# A nanobody against a Chthoniobacter GCN5-related N-acetyltransferase

The starting design is a 112-residue nanobody that lies across strands and a neighboring helix of a GCN5-related N-acetyltransferase from Chthoniobacter. Structures and binding changes alike come from a model's predictions, not from measurement.

Target: MPSLARPVASLAIRSASEAEIPALRALAEKIWRESYVELLTPGQIDYMLAWMYAPETIARELREGVIWEIAWLDSEMIGFHSCTFEPEPRRLKLNKLYLLPEQQGLGFGQQLLERVHALAAERGAGAVWLQVNKQNARALRAYERAGYAVERSTVFDIGGGYVMDDFILTRAISLP

Starting binder: EVQLVESGGGLVQAGGSLRLSCVASGISLSGSPLAWYRQPPGNERDWVATINGENTNYADSVKGRFTVSRDNAKNTLYLQMNSLEPEDTATYYCWDYDRSIWGQGTLVTVSS

Numbering is sequential along each chain, without an antibody scheme. Binder P33, A35, W95 and Y97 surround target F156. CDR2 meets target Y47, W51 and D157 through G159, while CDR3 reaches target K93, W129 and R152. The binder's framework contributes Y37 and W47.

## Trial 1: T50D, D98L

Binder T50 hydrogen-bonds to the side chain and backbone of target D157, and binder D98 uses its backbone to bond to target K93. In predicted binding, T50D with D98L makes the binder far inferior to the running best, so the starting design stays.

No reliable pose emerges. Placing an aspartate beside target D157 may cause repulsion, but either mutation could be responsible.

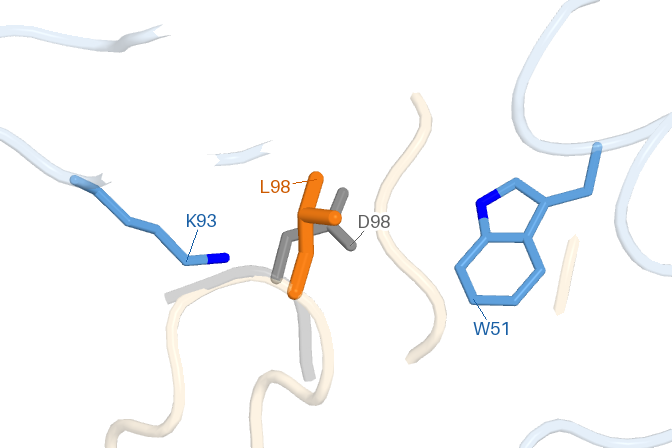
D98L laid onto the earlier pose, with the old side chain gray, the new one orange and target W51 and K93 blue. Throughout, dashed lines are the polar contacts of just the one model drawn; the description keeps to bonds found in a majority of the models.

## Trial 2: G31A, P33Y

In CDR1, the G31 backbone bonds to target W51, and P33 rests against target W51 and F156. It would seem that G31A with P33Y leaves predicted affinity much lower, and neither is kept.

The model cannot place this variant with confidence. Tyrosine may be too bulky for the proline's space, or the loop may change shape.

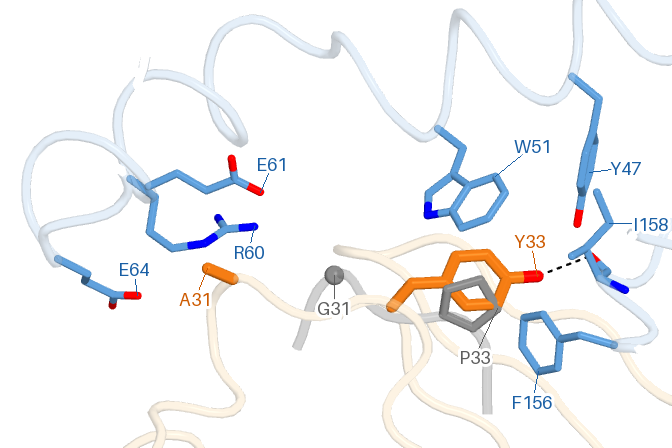
P33Y and G31A with target W51, F156 and nearby residues.

## Trial 3: G31F, T50K, N55S, Y97I

Binder G31, T50 and N55 touch target W51, D157 and Y47, respectively. Binder Y97 lies among target W51, F156, I158 and M164 and bonds to D166. Introducing G31F, T50K, N55S and Y97I is expected to lower binding sharply, so the starting design remains.

With four changes and an uncertain pose, the contacts offer no explanation.

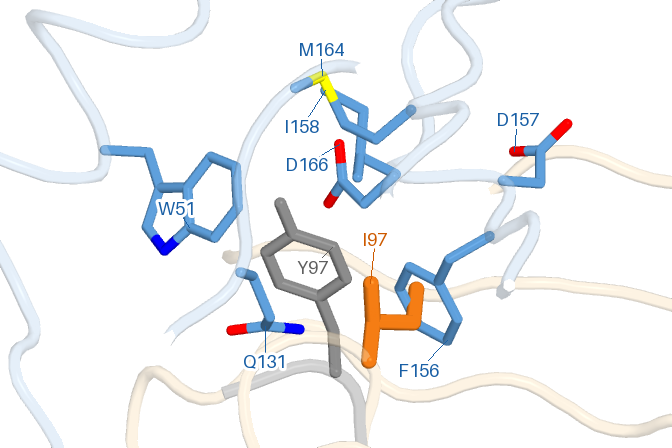
Y97I laid onto the earlier pose, near target W51, F156, M164 and D166.

## Trial 4: N57S, R99E

Binder N57 grazes target D157 and the glycines G159 to G161, and binder R99 brushes target W129. Essentially no effect on affinity is expected from N57S with R99E, and the pair is not adopted.

Binder S57 bonds to the backbone of target G160, but binder E99 sits near the similarly charged target E86, and binder Y37 and T50 each lose a hydrogen bond. Gains and losses may cancel.

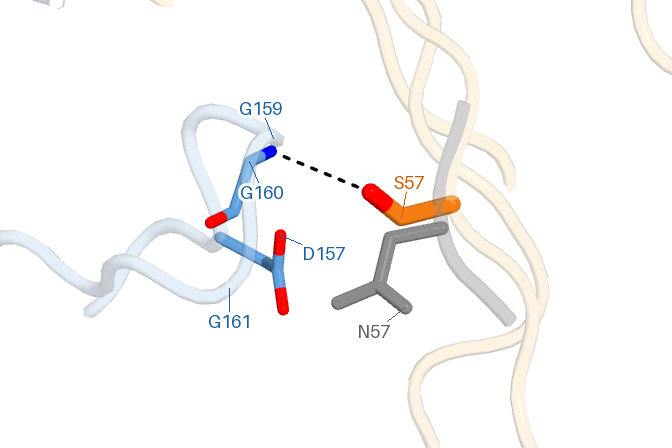
N57S with target D157, G159, G160 and G161.

## Trial 5: N52M, E54D, Y97N, R99H

Binder N52 bonds to target Y47 and the I158 backbone, and binder Y97 covers the hydrophobic patch around target F156. Binder E54 has no steady partner, and R99 only a marginal one. In modelled binding, N52M, E54D, Y97N and R99H make the binder superior to the running best, and all four carry forward.

The pose shifts. Binder M52 lies against target W51 and M164, D54 forms a salt bridge with target R60, and N97 bonds to target T154 while touching F156. Binder H99 only skims target R152, and binder Y37 moves its hydrogen bond from target V155 to D157. Methionine's fit to a nonpolar surface and the new charge pair plausibly help, though no mutation is isolated.

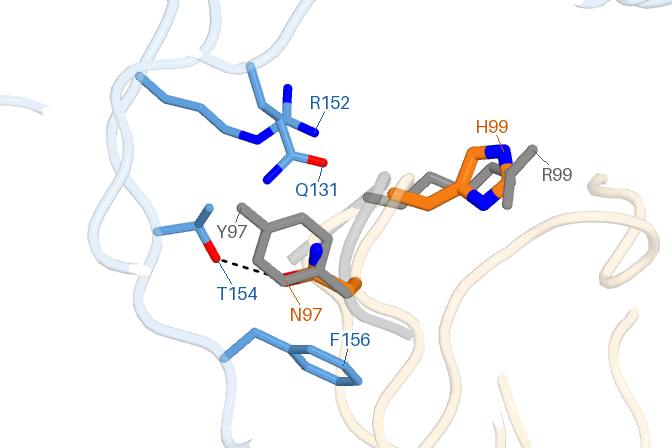
Y97N and R99H, with the old binder laid onto the new pose, near target Q131, R152, T154 and F156.

## Trial 6: S30R, G31F

In the shifted pose, neither binder S30 nor G31 holds a steady contact. It would seem that S30R with G31F leaves computed affinity higher, and this becomes the running best.

Binder F31 settles on target E64, V66 and T84, while R30 hardly reaches target E64. The ring probably helps by covering unused surface, though the arginine may contribute. G31F also appears in trial 3, but with different partners and before the pose shift.

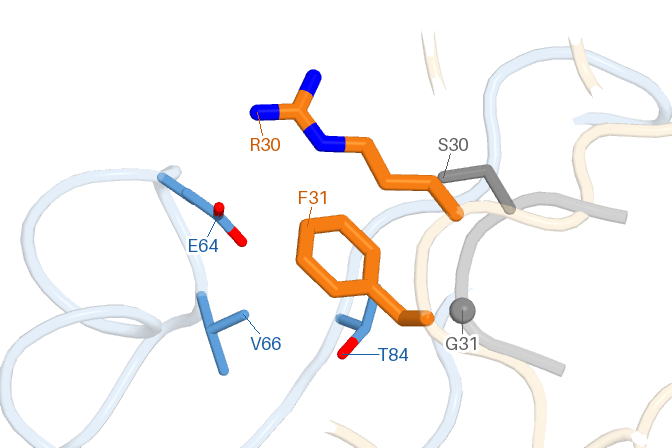
G31F and S30R with target E64, V66 and T84.

## Trial 7: P33D, D98Q

Binder P33 touches target F156. Binder D98, although near target E86, now forms a salt bridge with target K93, leans on W129 and bonds through its backbone to R152. Introducing P33D and D98Q is predicted to lower binding, and both are dropped.

Binder Q98 still touches target K93 and W129 but lacks the salt bridge, and binder D33 puts a charge against target F156. Either could account for the decline.

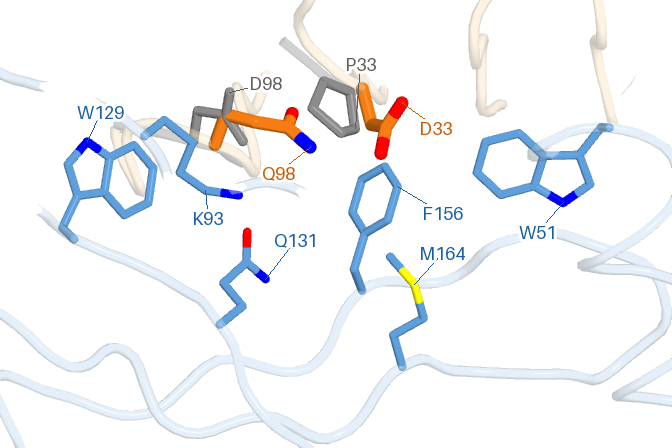
D98Q and P33D with target K93, W129, F156 and their neighbors.

## Trial 8: P33F, M52E, N57D, S100E

Binder P33 and M52 both touch target F156, while N57 bonds to target Y47 and S100 to target R152. The expected effect of P33F, M52E, N57D and S100E on affinity is strongly detrimental, and the running best stands.

No dependable pose is found. Possible causes include crowding at binder position 33 and the cost of burying glutamate against target W51, F156 and I158.

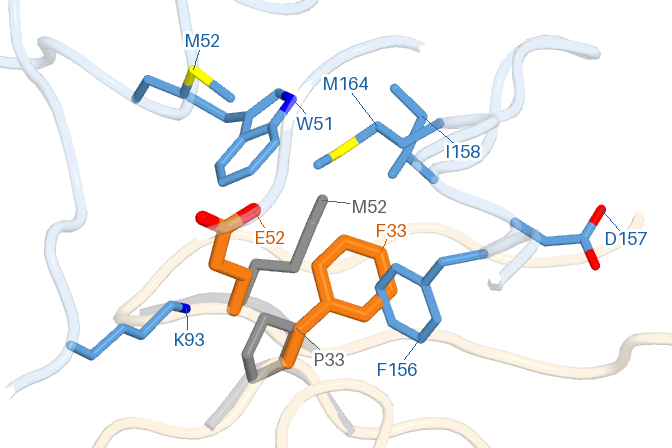
Binder M52E and P33F laid onto the earlier pose, near target W51, F156 and I158.

## Trial 9: F31I, D98E

Binder F31 covers the patch around target V66, and binder D98 pairs with target K93. In predicted binding, F31I with D98E makes the binder far inferior to the running best, which is retained.

The binder's placement becomes uncertain. Hydrophobicity and charge are conserved, so shape or reach may matter at one or both positions.

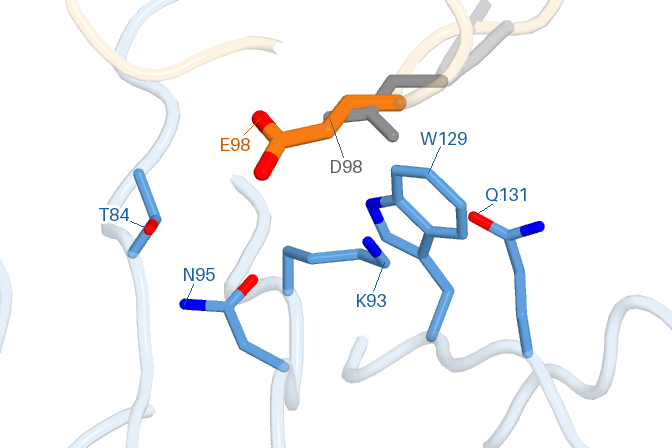
D98E with target K93, W129, Q131 and nearby residues.

## Trial 10: P33V, T50I, N97G, D98F

Binder P33, T50 and N97 all touch target F156. Binder T50, N97 and D98 make polar links to target D157, T154 and K93, respectively. It would seem that P33V, T50I, N97G and D98F leave modelled affinity far lower, and none is kept.

The model settles on no trustworthy pose, perhaps because three polar side chains disappear together.

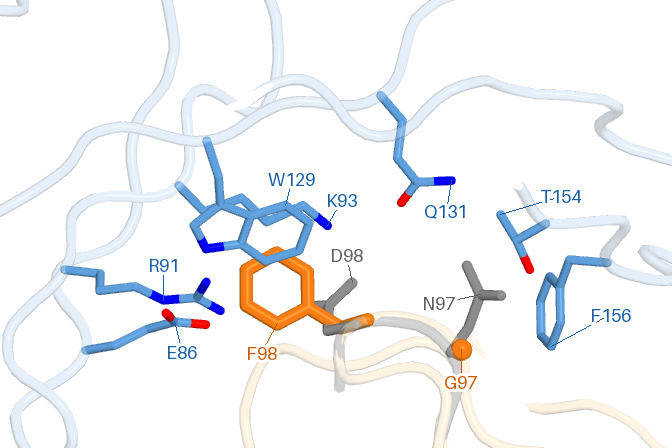
D98F and N97G laid onto the earlier pose, near target K93, W129, T154 and F156.

## Trial 11: G53N, N55F

Binder G53 just brushes target R60, and binder N55 rests on target W51. Introducing G53N and N55F is predicted to raise binding, and both join the running best.

Binder N53 touches target T57 and bonds to E61, while binder F55 spans target Y47 and W51. Each seems to suit its part of the helical surface, with an amide facing polar residues and a ring facing aromatics.

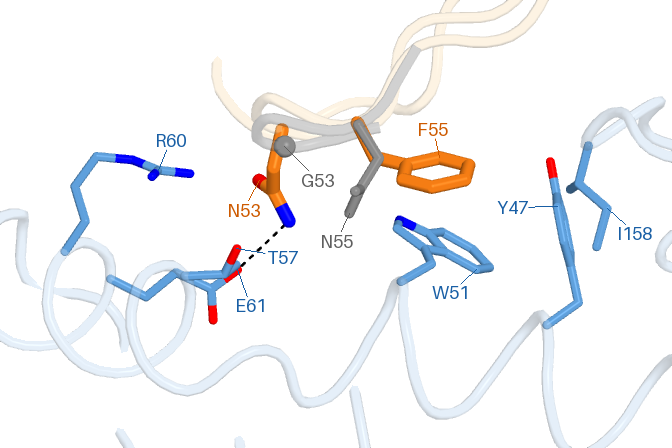
N55F and G53N with target Y47, W51, T57, R60 and E61.

## Trial 12: W95I, D98E

Binder W95 lies against target F156, and binder D98 holds the salt bridge to target K93. The computed effect of W95I with D98E on affinity is strongly detrimental, so both are set aside.

Binder E98 keeps the salt bridge, but I95 makes no steady contact, and binder N53 loses its bond to target E61. Lost aromatic packing is a plausible cause, although D98E, shared with trial 9, cannot be cleared.

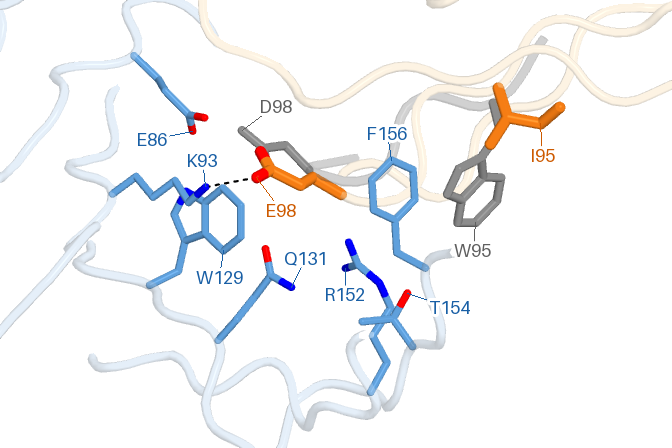
D98E and W95I with target K93, W129, R152 and F156.

## Trial 13: F31R, P33S, D98M, S100W

Binder F31, P33, D98 and S100 contact target V66, F156, K93 and R152, respectively. In expected binding, F31R, P33S, D98M and S100W leave the binder far behind the running best, which stays.

Binder R31 gains a salt bridge with target E64, S33 still touches target F156, and W100 spreads over target W129, R152 and I168. However, binder M98 cannot pair with target K93, and both hydrogen bonds to target R152 vanish. These losses may outweigh the gains.

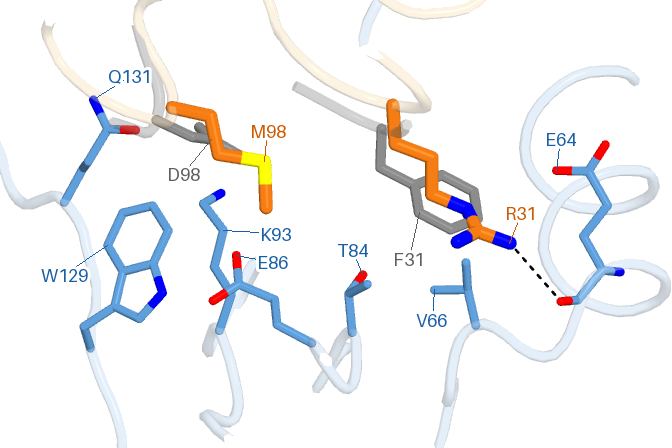
D98M and F31R with target E64, V66, K93 and W129.

## Trial 14: N97Y, S100D

Binder N97 bonds to target T154, and binder S100 to target R152. It would seem that N97Y with S100D leaves predicted affinity much lower, and neither carries forward.

The restored Y97 bonds to target D166 instead of T154, and binder D100 forms a salt bridge with target R152. Meanwhile, binder A35 leaves target F156, and binder Y37 loses its bond to target D157. The larger ring may displace the center of the interface, though S100D could share the blame.

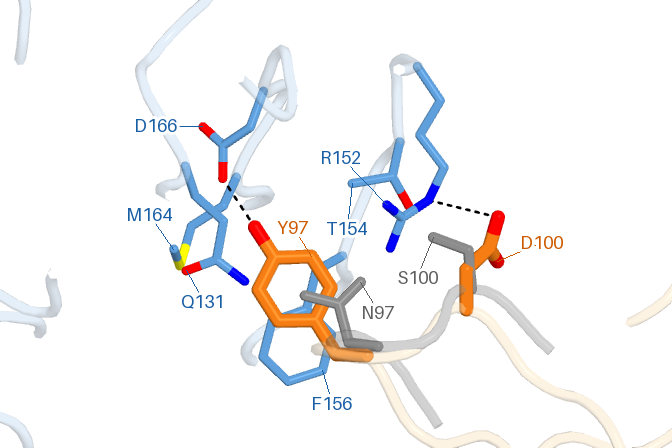
N97Y and S100D with target R152, T154, F156 and D166.

## Trial 15: N57D, D98M

Binder N57 bonds to target Y47, and binder D98 pairs with target K93. Introducing N57D and D98M is expected to lower binding greatly, and the running best is unchanged.

Binder D57 keeps its bond and adds one to the target G160 backbone. Binder M98 retains packing but loses the salt bridge and the backbone bond to target R152. Those losses may explain the drop, as might the added charge at binder position 57.

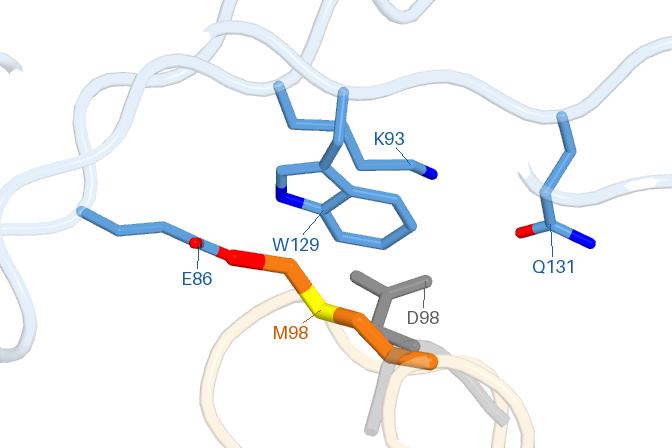
D98M with target E86, K93, W129 and Q131.

## What this target wants from a binder

The best design comes from trial 11 and carries S30R, G31F, N52M, G53N, E54D, N55F, Y97N and R99H. It is predicted to bind far better than the start, with a confidently modelled interface.

Final binder: EVQLVESGGGLVQAGGSLRLSCVASGISLRFSPLAWYRQPPGNERDWVATIMNDFTNYADSVKGRFTVSRDNAKNTLYLQMNSLEPEDTATYYCWDNDHSIWGQGTLVTVSS

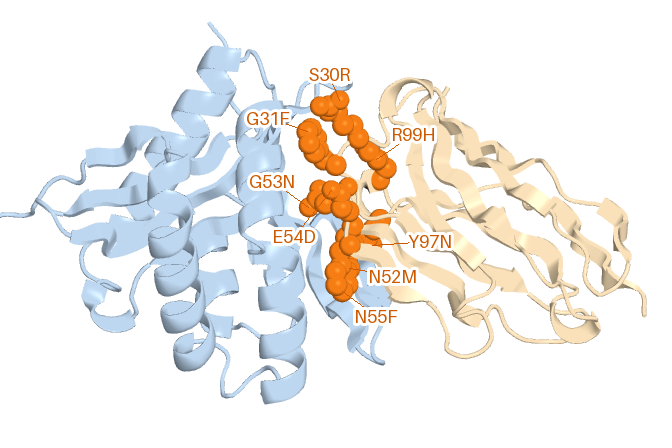
The final complex, with the target pale blue, the binder pale orange and side chains that differ from the start as orange spheres.

The predictions favor enclosing target F156 with binder P33, A35, T50, M52, W95 and N97, supported by hydrogen bonds from binder Y37 and T50 to target D157. Around this center, they favor nonpolar side chains: binder F31 on target V66, M52 on target W51, and F55 on target Y47 and W51.

Short polar side chains supply the rest. Binder D54 and D98 pair with target R60 and K93, while binder N53, N57, N97 and S100 bond to target E61, Y47, T154 and R152, respectively.

The predictions disfavor every variant that replaces binder P33, T50, W95, D98 or S100, including those with glutamate at 98. They also argue against placing charge on target F156, giving up binder F31 or restoring bulk at binder position 97. Because every trial combines mutations, these preferences for individual positions remain inferences.